Client: The target is an AsnC family transcriptional regulator.

Target sequence: MSGLDELDVALLNALQGHPRAGHLELSRLTGVARATVQSRIEKMESAGVITGYGPDIDLHAAGYTVQAFVTLEIAQGALHEVRDVLERHPAVLDAFATTGTGDVLCRMAARNQEELQEALLEVTRSPHIARSTSVVVLSTVVEPRTLPLLATHARGGGRAPAYRDGKSSRRQG

Starting minibinder sequence: HLNPLAASYDIERISTEDNPKYKMKVKLFVYKSEADFYKDFIERSKKIGERKGVIEYEFEIIIEDDDNQ

Predicted complex (target, then binder):
Amino acid sequence: MSGLDELDVALLNALQGHPRAGHLELSRLTGVARATVQSRIEKMESAGVITGYGPDIDLHAAGYTVQAFVTLEIAQGALHEVRDVLERHPAVLDAFATTGTGDVLCRMAARNQEELQEALLEVTRSPHIARSTSVVVLSTVVEPRTLPLLATHARGGGRAPAYRDGKSSRRQG
Amino acid sequence: HLNPLAASYDIERISTEDNPKYKMKVKLFVYKSEADFYKDFIERSKKIGERKGVIEYEFEIIIEDDDNQ
């Protein structure tokens, strides 16, 4: 994949706004031929840019009103074992190996503080985890999202305007 | 008015081979207007801060897995 162009980003935006739209509706929303829409969507799927089509879920509205960031100190060389522990625990939303003083950073959610405590203890019972340190999320300042980042390459009218500016500069040369 | 505003936890495994044990340091964030309601609980904790009507308490306990399972 050589990167996303303005049409690719427009299709992704249309899908986010109309998640049940088929290729015909996407064609109408973007003003592009249906066959082109199909080709671009299939290309993004095969390249792994589009990984799936699912509902967006608000955990708070679903009753999971407590979230925490959890730093784990793990035994040297135990990342594979810790991954297995975290993958099996339903309260773990995601997890990352990081630089810094901790080894793994993850997010956990629960219906209340008592359930968060229980989940933390369940994870920390693993012999591969020496310590867990949590900080509780008081509020979400920015919701998870990707499209504003992807749109940064679609703004400004595409590559032709940038090349014209560069060609004007080289004329002096 | 029984629930603290929030809690955070630092849990360290201090295991023995057969009976894992954990040292848990708990930070509680409690509205100042409700602190008297938690008086007995707060007496076993240490006040470590206060900001904008929220008091931060800290206590430490040892948690053991149930030996009678």

Consultant: All the structures and binding effects we discuss are computed predictions, not measurements.

Client: Does binding survive the first trial's binder mutations, Ala7→Leu, Ile11→Arg and Met24→Asn, intact?

Consultant: No, it is predicted to weaken. Positions 7 and 11 lie in the binder's first strand, and 24 in its second. Neither design can be placed reliably on the target, so contacts cannot explain the loss. The starting design remains the reference, the best so far, on which each trial builds.

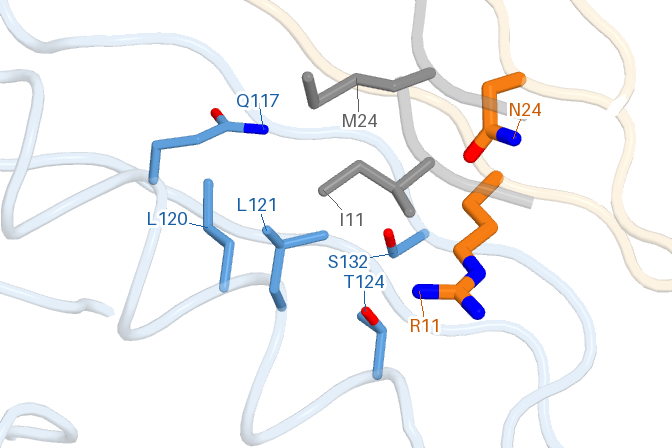
Ile11→Arg and Met24→Asn near target Gln117, Leu120 and Leu121, with old side chains gray, new ones orange and target residues blue. These views use one predicted model apiece and draw its polar contacts as dashes; the description keeps to bonds found in a majority of the models.

Client: Do Ala6→Met and Tyr9→Gln disrupt association with the target?

Consultant: Yes, the modelled association suffers. The first strand gains a longer nonpolar side chain and loses an aromatic ring, but the two effects cannot be separated. Both mutations are dropped.

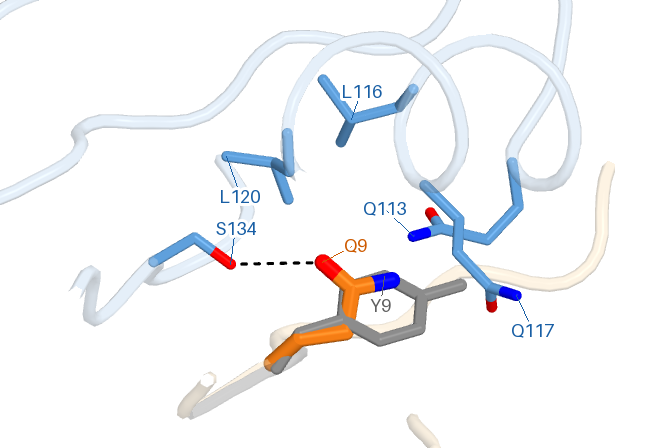
Tyr9→Gln with target Gln113, Leu116, Gln117, Leu120 and Ser134.

Client: Tighter or looser binding after Tyr9→Leu alone?

Consultant: Looser, by prediction, so tyrosine stays. There is still no dependable picture of the complex, but the result suggests that hydrophobic character alone cannot replace tyrosine here.

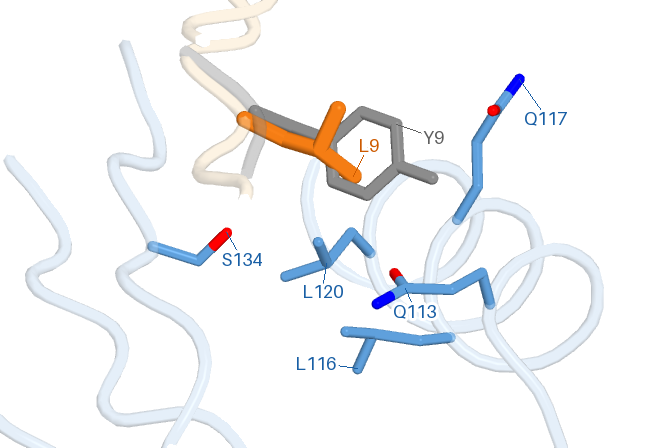
Tyr9→Leu with target Gln113, Leu116, Gln117, Leu120 and Ser134.

Client: Would you estimate that Met24→Leu improves, impairs or maintains binding?

Consultant: It likely maintains it. This second-strand swap preserves nonpolar character and approximate size, and the binder's placement remains uncertain. The reference keeps methionine.

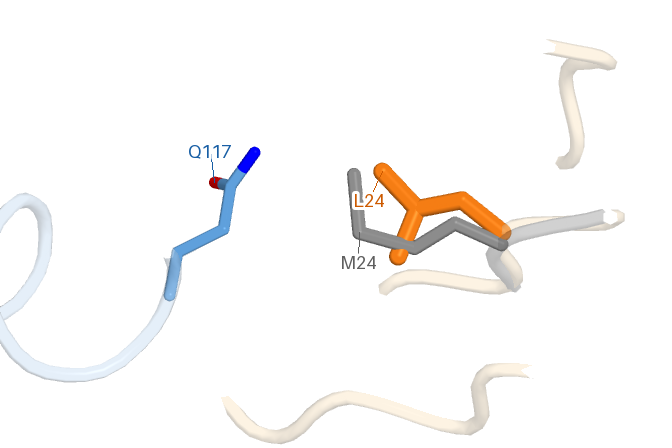
Met24→Leu with target Gln117.

Client: Is Ile11→Gln an improvement or a regression over the reference?

Consultant: A predicted regression, so it is discarded. A branched hydrocarbon that suits strands gives way to a polar amide. Either shape or polarity could matter, though there are no trustworthy contacts to consult.

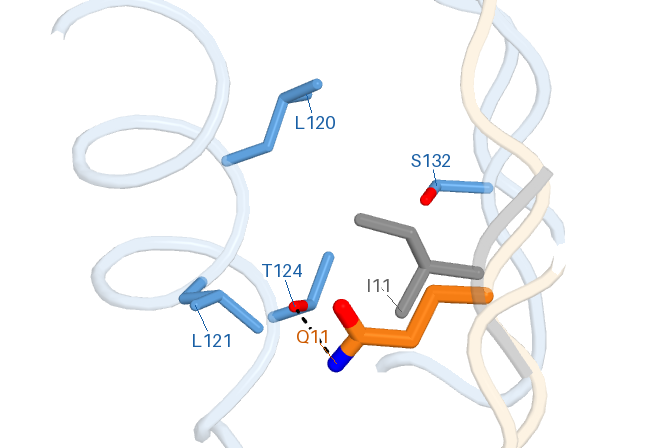
Ile11→Gln with target Leu120, Leu121, Thr124 and Ser132.

Client: What do Tyr22→Phe and Met24→Leu together do to affinity?

Consultant: Nothing meaningful; computed affinity holds steady. Both are conservative second-strand changes, the first removing only a hydroxyl. The binding geometry stays unresolved, and neither is adopted.

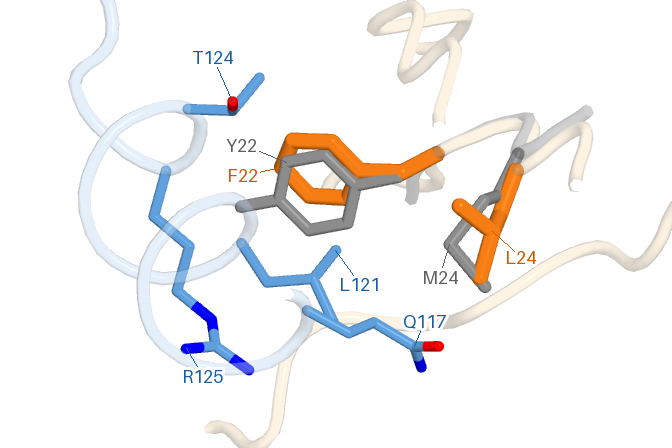
Tyr22→Phe and Met24→Leu with target Gln117, Leu121, Thr124 and Arg125.

Client: Does binding come through Asp10→Glu, Ile11→Ala and Glu12→Arg intact?

Consultant: No, it is expected to weaken. These first-strand mutations lengthen an acid, shrink a hydrophobic side chain and reverse a charge. With no credible complex, the cause stays open, and the reference stands.

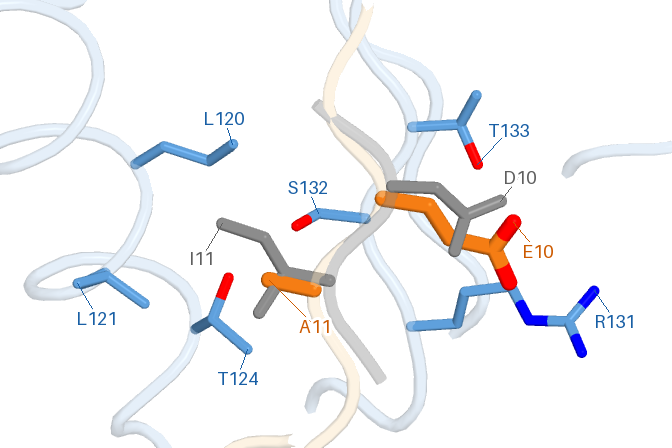
Ile11→Ala and Asp10→Glu with target Leu120, Leu121, Thr124 and Arg131.

Client: Do Ala6→Val and Asp18→Pro disrupt association?

Consultant: No, they are predicted to promote it, and the binder now takes a well-defined position. Its Val6, in the first strand, rests against target Gln113, while its Pro18, in a loop, makes no lasting target contact. Valine favors strands and proline restricts the backbone, so either might help organize the binder. Both enter the reference.

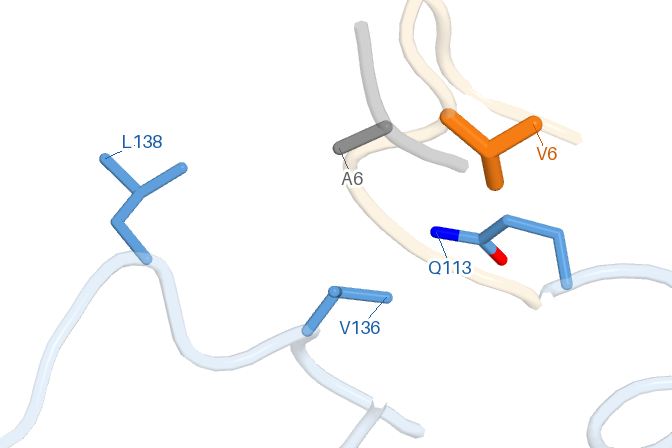
Ala6→Val with target Gln113, Val136 and Leu138.

Client: Is binding tighter or looser after Ile11→Glu?

Consultant: Far looser in the prediction. In the reference, binder Ile11 nestles against Leu120, Leu121 and Thr124 on a target helix, and its backbone hydrogen-bonds to that of target Ser132, pairing strand with strand. With glutamate, no reliable arrangement remains. Burying a charge among leucines is probably costly, which fits the earlier setback with polar glutamine. Isoleucine stays.

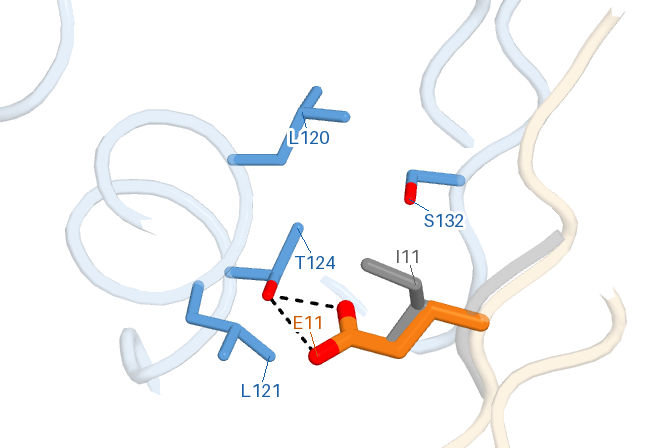
Ile11→Glu with target Leu120, Leu121, Thr124 and Ser132.

Client: Estimate whether Ala7→Val, Ile11→Ser and Arg13→Leu improve, impair or maintain binding.

Consultant: They likely impair it severely, leaving no convincing complex. In the reference, binder Ala7 and Arg13 pair backbones with target Val136 and Ala130, respectively. That arginine also hydrogen-bonds to the backbone of target Thr124, Arg125, Ser126 and Ile129, which a leucine side chain cannot do, and serine offers little of isoleucine's packing surface. The blame cannot be apportioned, and none is kept.

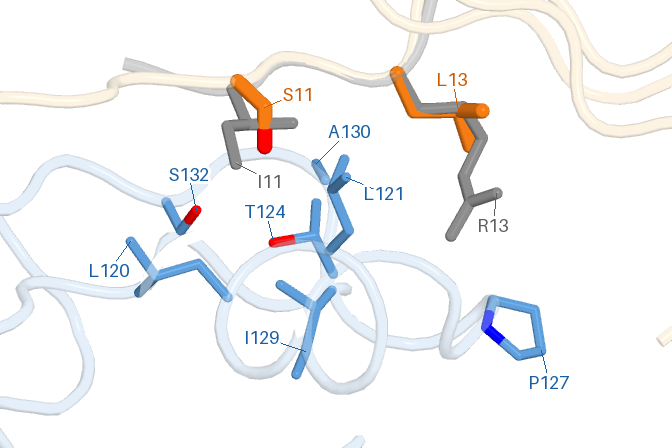
Arg13→Leu and Ile11→Ser laid onto the earlier design's pose, with target Leu120, Thr124, Ile129 and Ala130.

Client: In binding terms, is Tyr22→Met an improvement or a regression?

Consultant: Neither; it is modelled on par. Methionine lies against target Thr124 and Arg125 just as tyrosine does, suggesting that this contact needs no ring. Some first-strand contacts rearrange without net benefit, so the reference keeps tyrosine.

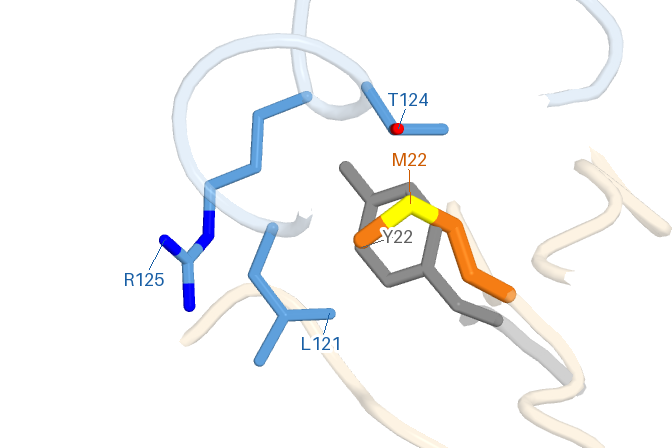
Tyr22→Met with target Leu121, Thr124 and Arg125.

Client: What does Glu50→Asp do to affinity?

Consultant: It raises predicted affinity greatly. Neither acid at this position in the binder's helix steadily touches the target, so the effect appears indirect. Binder Arg44 gains a salt bridge to target Glu114, the backbone of binder Ser45 hydrogen-bonds to target Gln117, and binder Ser8 meets target Val135. Meanwhile, binder Ile63 and Asp65 let go of target Leu121 and Arg125, respectively. The helix may settle differently, though the contacts do not reveal why. Asp50 joins the reference.

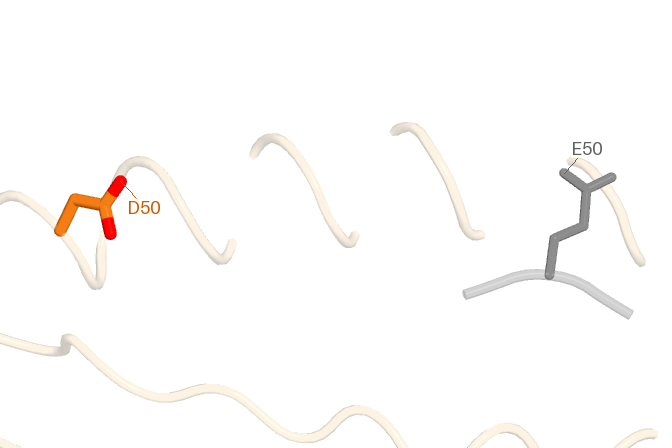
Glu50→Asp, with the old binder laid onto the new pose and no target residue close enough to draw.

Client: Does binding survive Tyr9→Glu and Glu12→Leu intact?

Consultant: No, it weakens sharply in the prediction, and the binder loses its defined placement. In the reference, binder Tyr9 lies against target Gln117 and Leu120, hydrogen-bonds to the backbone of target Gln113, and pairs backbones with target Ser134. Binder Glu12 leans on target Arg131. Putting a charge beside leucine and removing an acid beside arginine could both hurt. Neither mutation is retained.

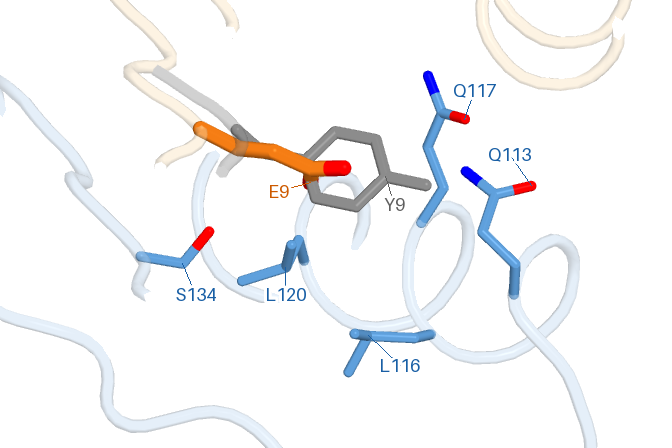
Tyr9→Glu with target Gln113, Leu116, Gln117, Leu120 and Ser134.

Client: Does Ser8→Thr disrupt association?

Consultant: Yes, the computed association is badly disrupted. Serine, in the first strand, touches target Val135, whereas threonine also reaches target Ser134 and Val136. Binder Val6 loses target Gln113, and binder Ala7 loses its backbone bond to target Val136. Threonine's branch close to the backbone may fit awkwardly, but the contacts do not clearly explain so large a drop. Serine stays.

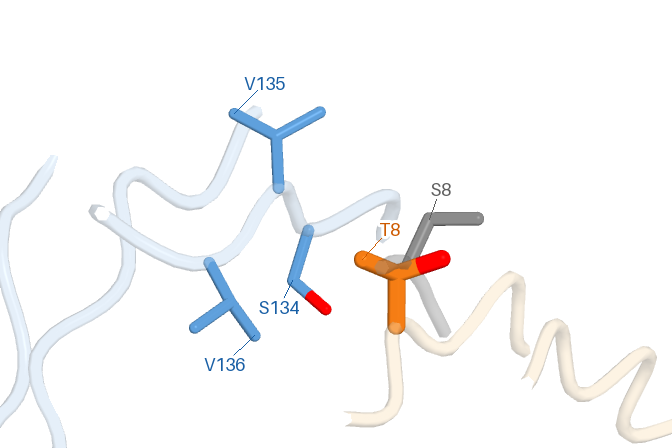
Ser8→Thr with target Ser134, Val135 and Val136.

Client: Tighter or looser after Tyr9→Gln, Asp10→Glu and Ile11→Tyr?

Consultant: Looser, as modelled. Strand pairing persists, binder Glu10 preserves the salt bridge to target Arg131, and binder Glu12 adds another. However, binder position 9 loses target Gln113 and Gln117, and position 11 loses target Thr124. Binder Met24 and Lys52 also lose packing against target Gln117 and Glu118. Added charge pairing apparently cannot offset the poorer fit, and the reference is unchanged.

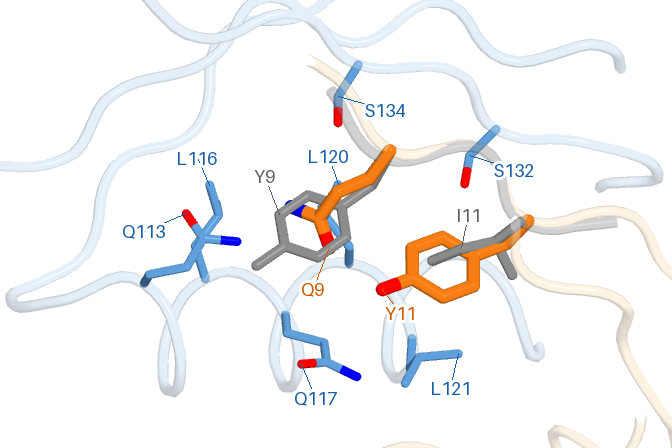
Tyr9→Gln and Ile11→Tyr with target Gln117, Leu120, Leu121, Ser132 and Ser134.

Client: What is your estimate for Ser8→Asn: does it improve, impair or maintain binding?

Consultant: It likely maintains it. Asparagine keeps the contact with target Val135, adds target Ser134, and hydrogen-bonds to the backbone of target Val136. Binder Arg13 parts from target Pro127, and binder Val6 and Ala7 lose the same contacts as with threonine, so those losses alone cannot explain threonine's result. The new hydrogen bond may compensate, or branching farther from the backbone may fit better. The reference retains serine.

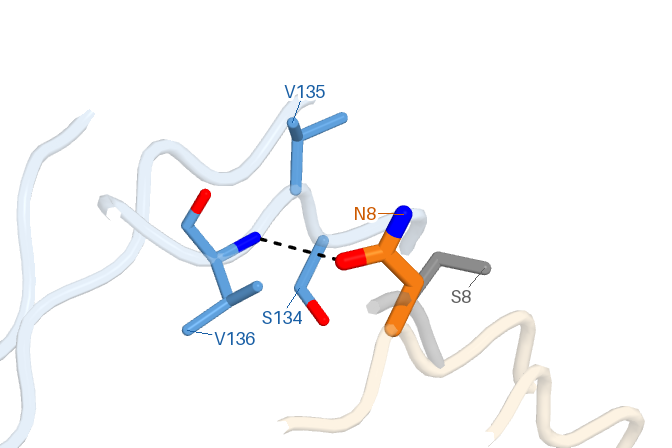
Ser8→Asn with target Ser134, Val135 and Val136.

Client: Is the variant with Tyr22→Phe, Lys39→Pro and Lys52→Tyr an improvement or a regression?

Consultant: A predicted improvement. Binder Phe22 still rests on target Thr124 and Arg125, and position 39, in the binder's helix, has no persistent target contact before or after. Farther along that helix, Lys52 touches target Glu118 and Leu121 and forms salt bridges with target Glu118 and Glu122. Its replacement, Tyr52, spreads across target Leu121, Glu122 and Arg125, hydrogen-bonding to that glutamate and, through its backbone, to that arginine. The ring's broad surface may outweigh the lost salt bridges, but this trial isolates no single mutation. All three are carried forward.

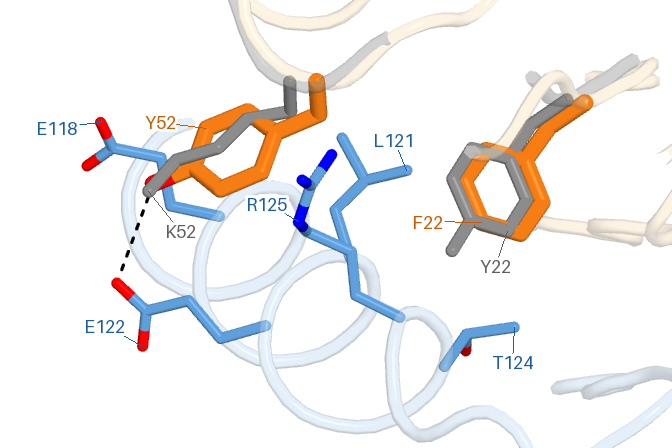
Lys52→Tyr and Tyr22→Phe with target Glu118, Leu121, Glu122, Thr124 and Arg125.

Client: Which design is best overall?

Consultant: The one combining Ala6→Val, Asp18→Pro, Tyr22→Phe, Lys39→Pro, Glu50→Asp and Lys52→Tyr. It is predicted to bind far better than the start, with a confidently modelled interface.

Final sequence: HLNPLVASYDIERISTEPNPKFKMKVKLFVYKSEADFYPDFIERSKKIGDRYGVIEYEFEIIIEDDDNQ

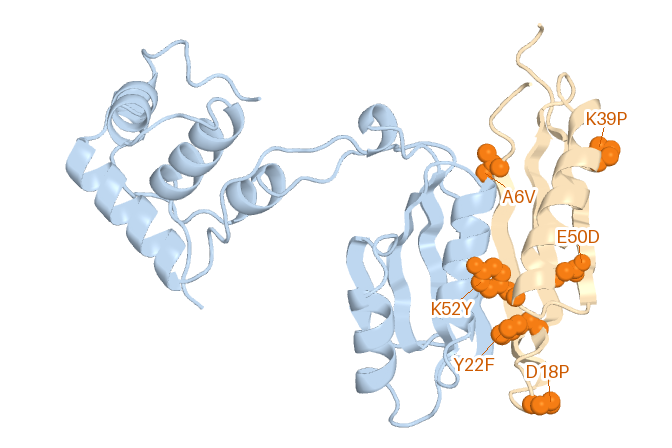
The whole final complex, with the target pale blue, the binder pale orange and side chains that differ from the start as orange spheres.

Client: What does this target want from a binder?

Consultant: The predictions favor a strand whose positions 9, 11 and 13 pair backbones with target Ser134, Ser132 and Ala130. Along it, they favor aromatic Tyr9 against target Leu116, Gln117 and Leu120, hydrophobic Ile11 against target Leu120, Leu121 and Thr124, and acidic residues at 10 and 12 beside target Arg131. Binder Arg13 supplies hydrogen bonds to the backbone where the target helix ends, although it is never varied alone.

On the second strand, binder position 22 accepts an aromatic ring or methionine against target Thr124 and Arg125. The binder's helix completes the modelled interface: its Arg44 and Arg51 pair with target Glu114 and Glu118, its Ser45 hydrogen-bonds to target Gln117, and its Phe41, Ile48 and Tyr52 lay bulky side chains along the target helix. Aspartate is strongly preferred to glutamate at binder position 50, despite making no steady contact.

The predictions argue against glutamate or glutamine at binder position 11, leucine at 9 and threonine at 8. Polar replacements at 9, and much smaller or larger ones at 11, also look worth avoiding, though that evidence comes only from combined mutations.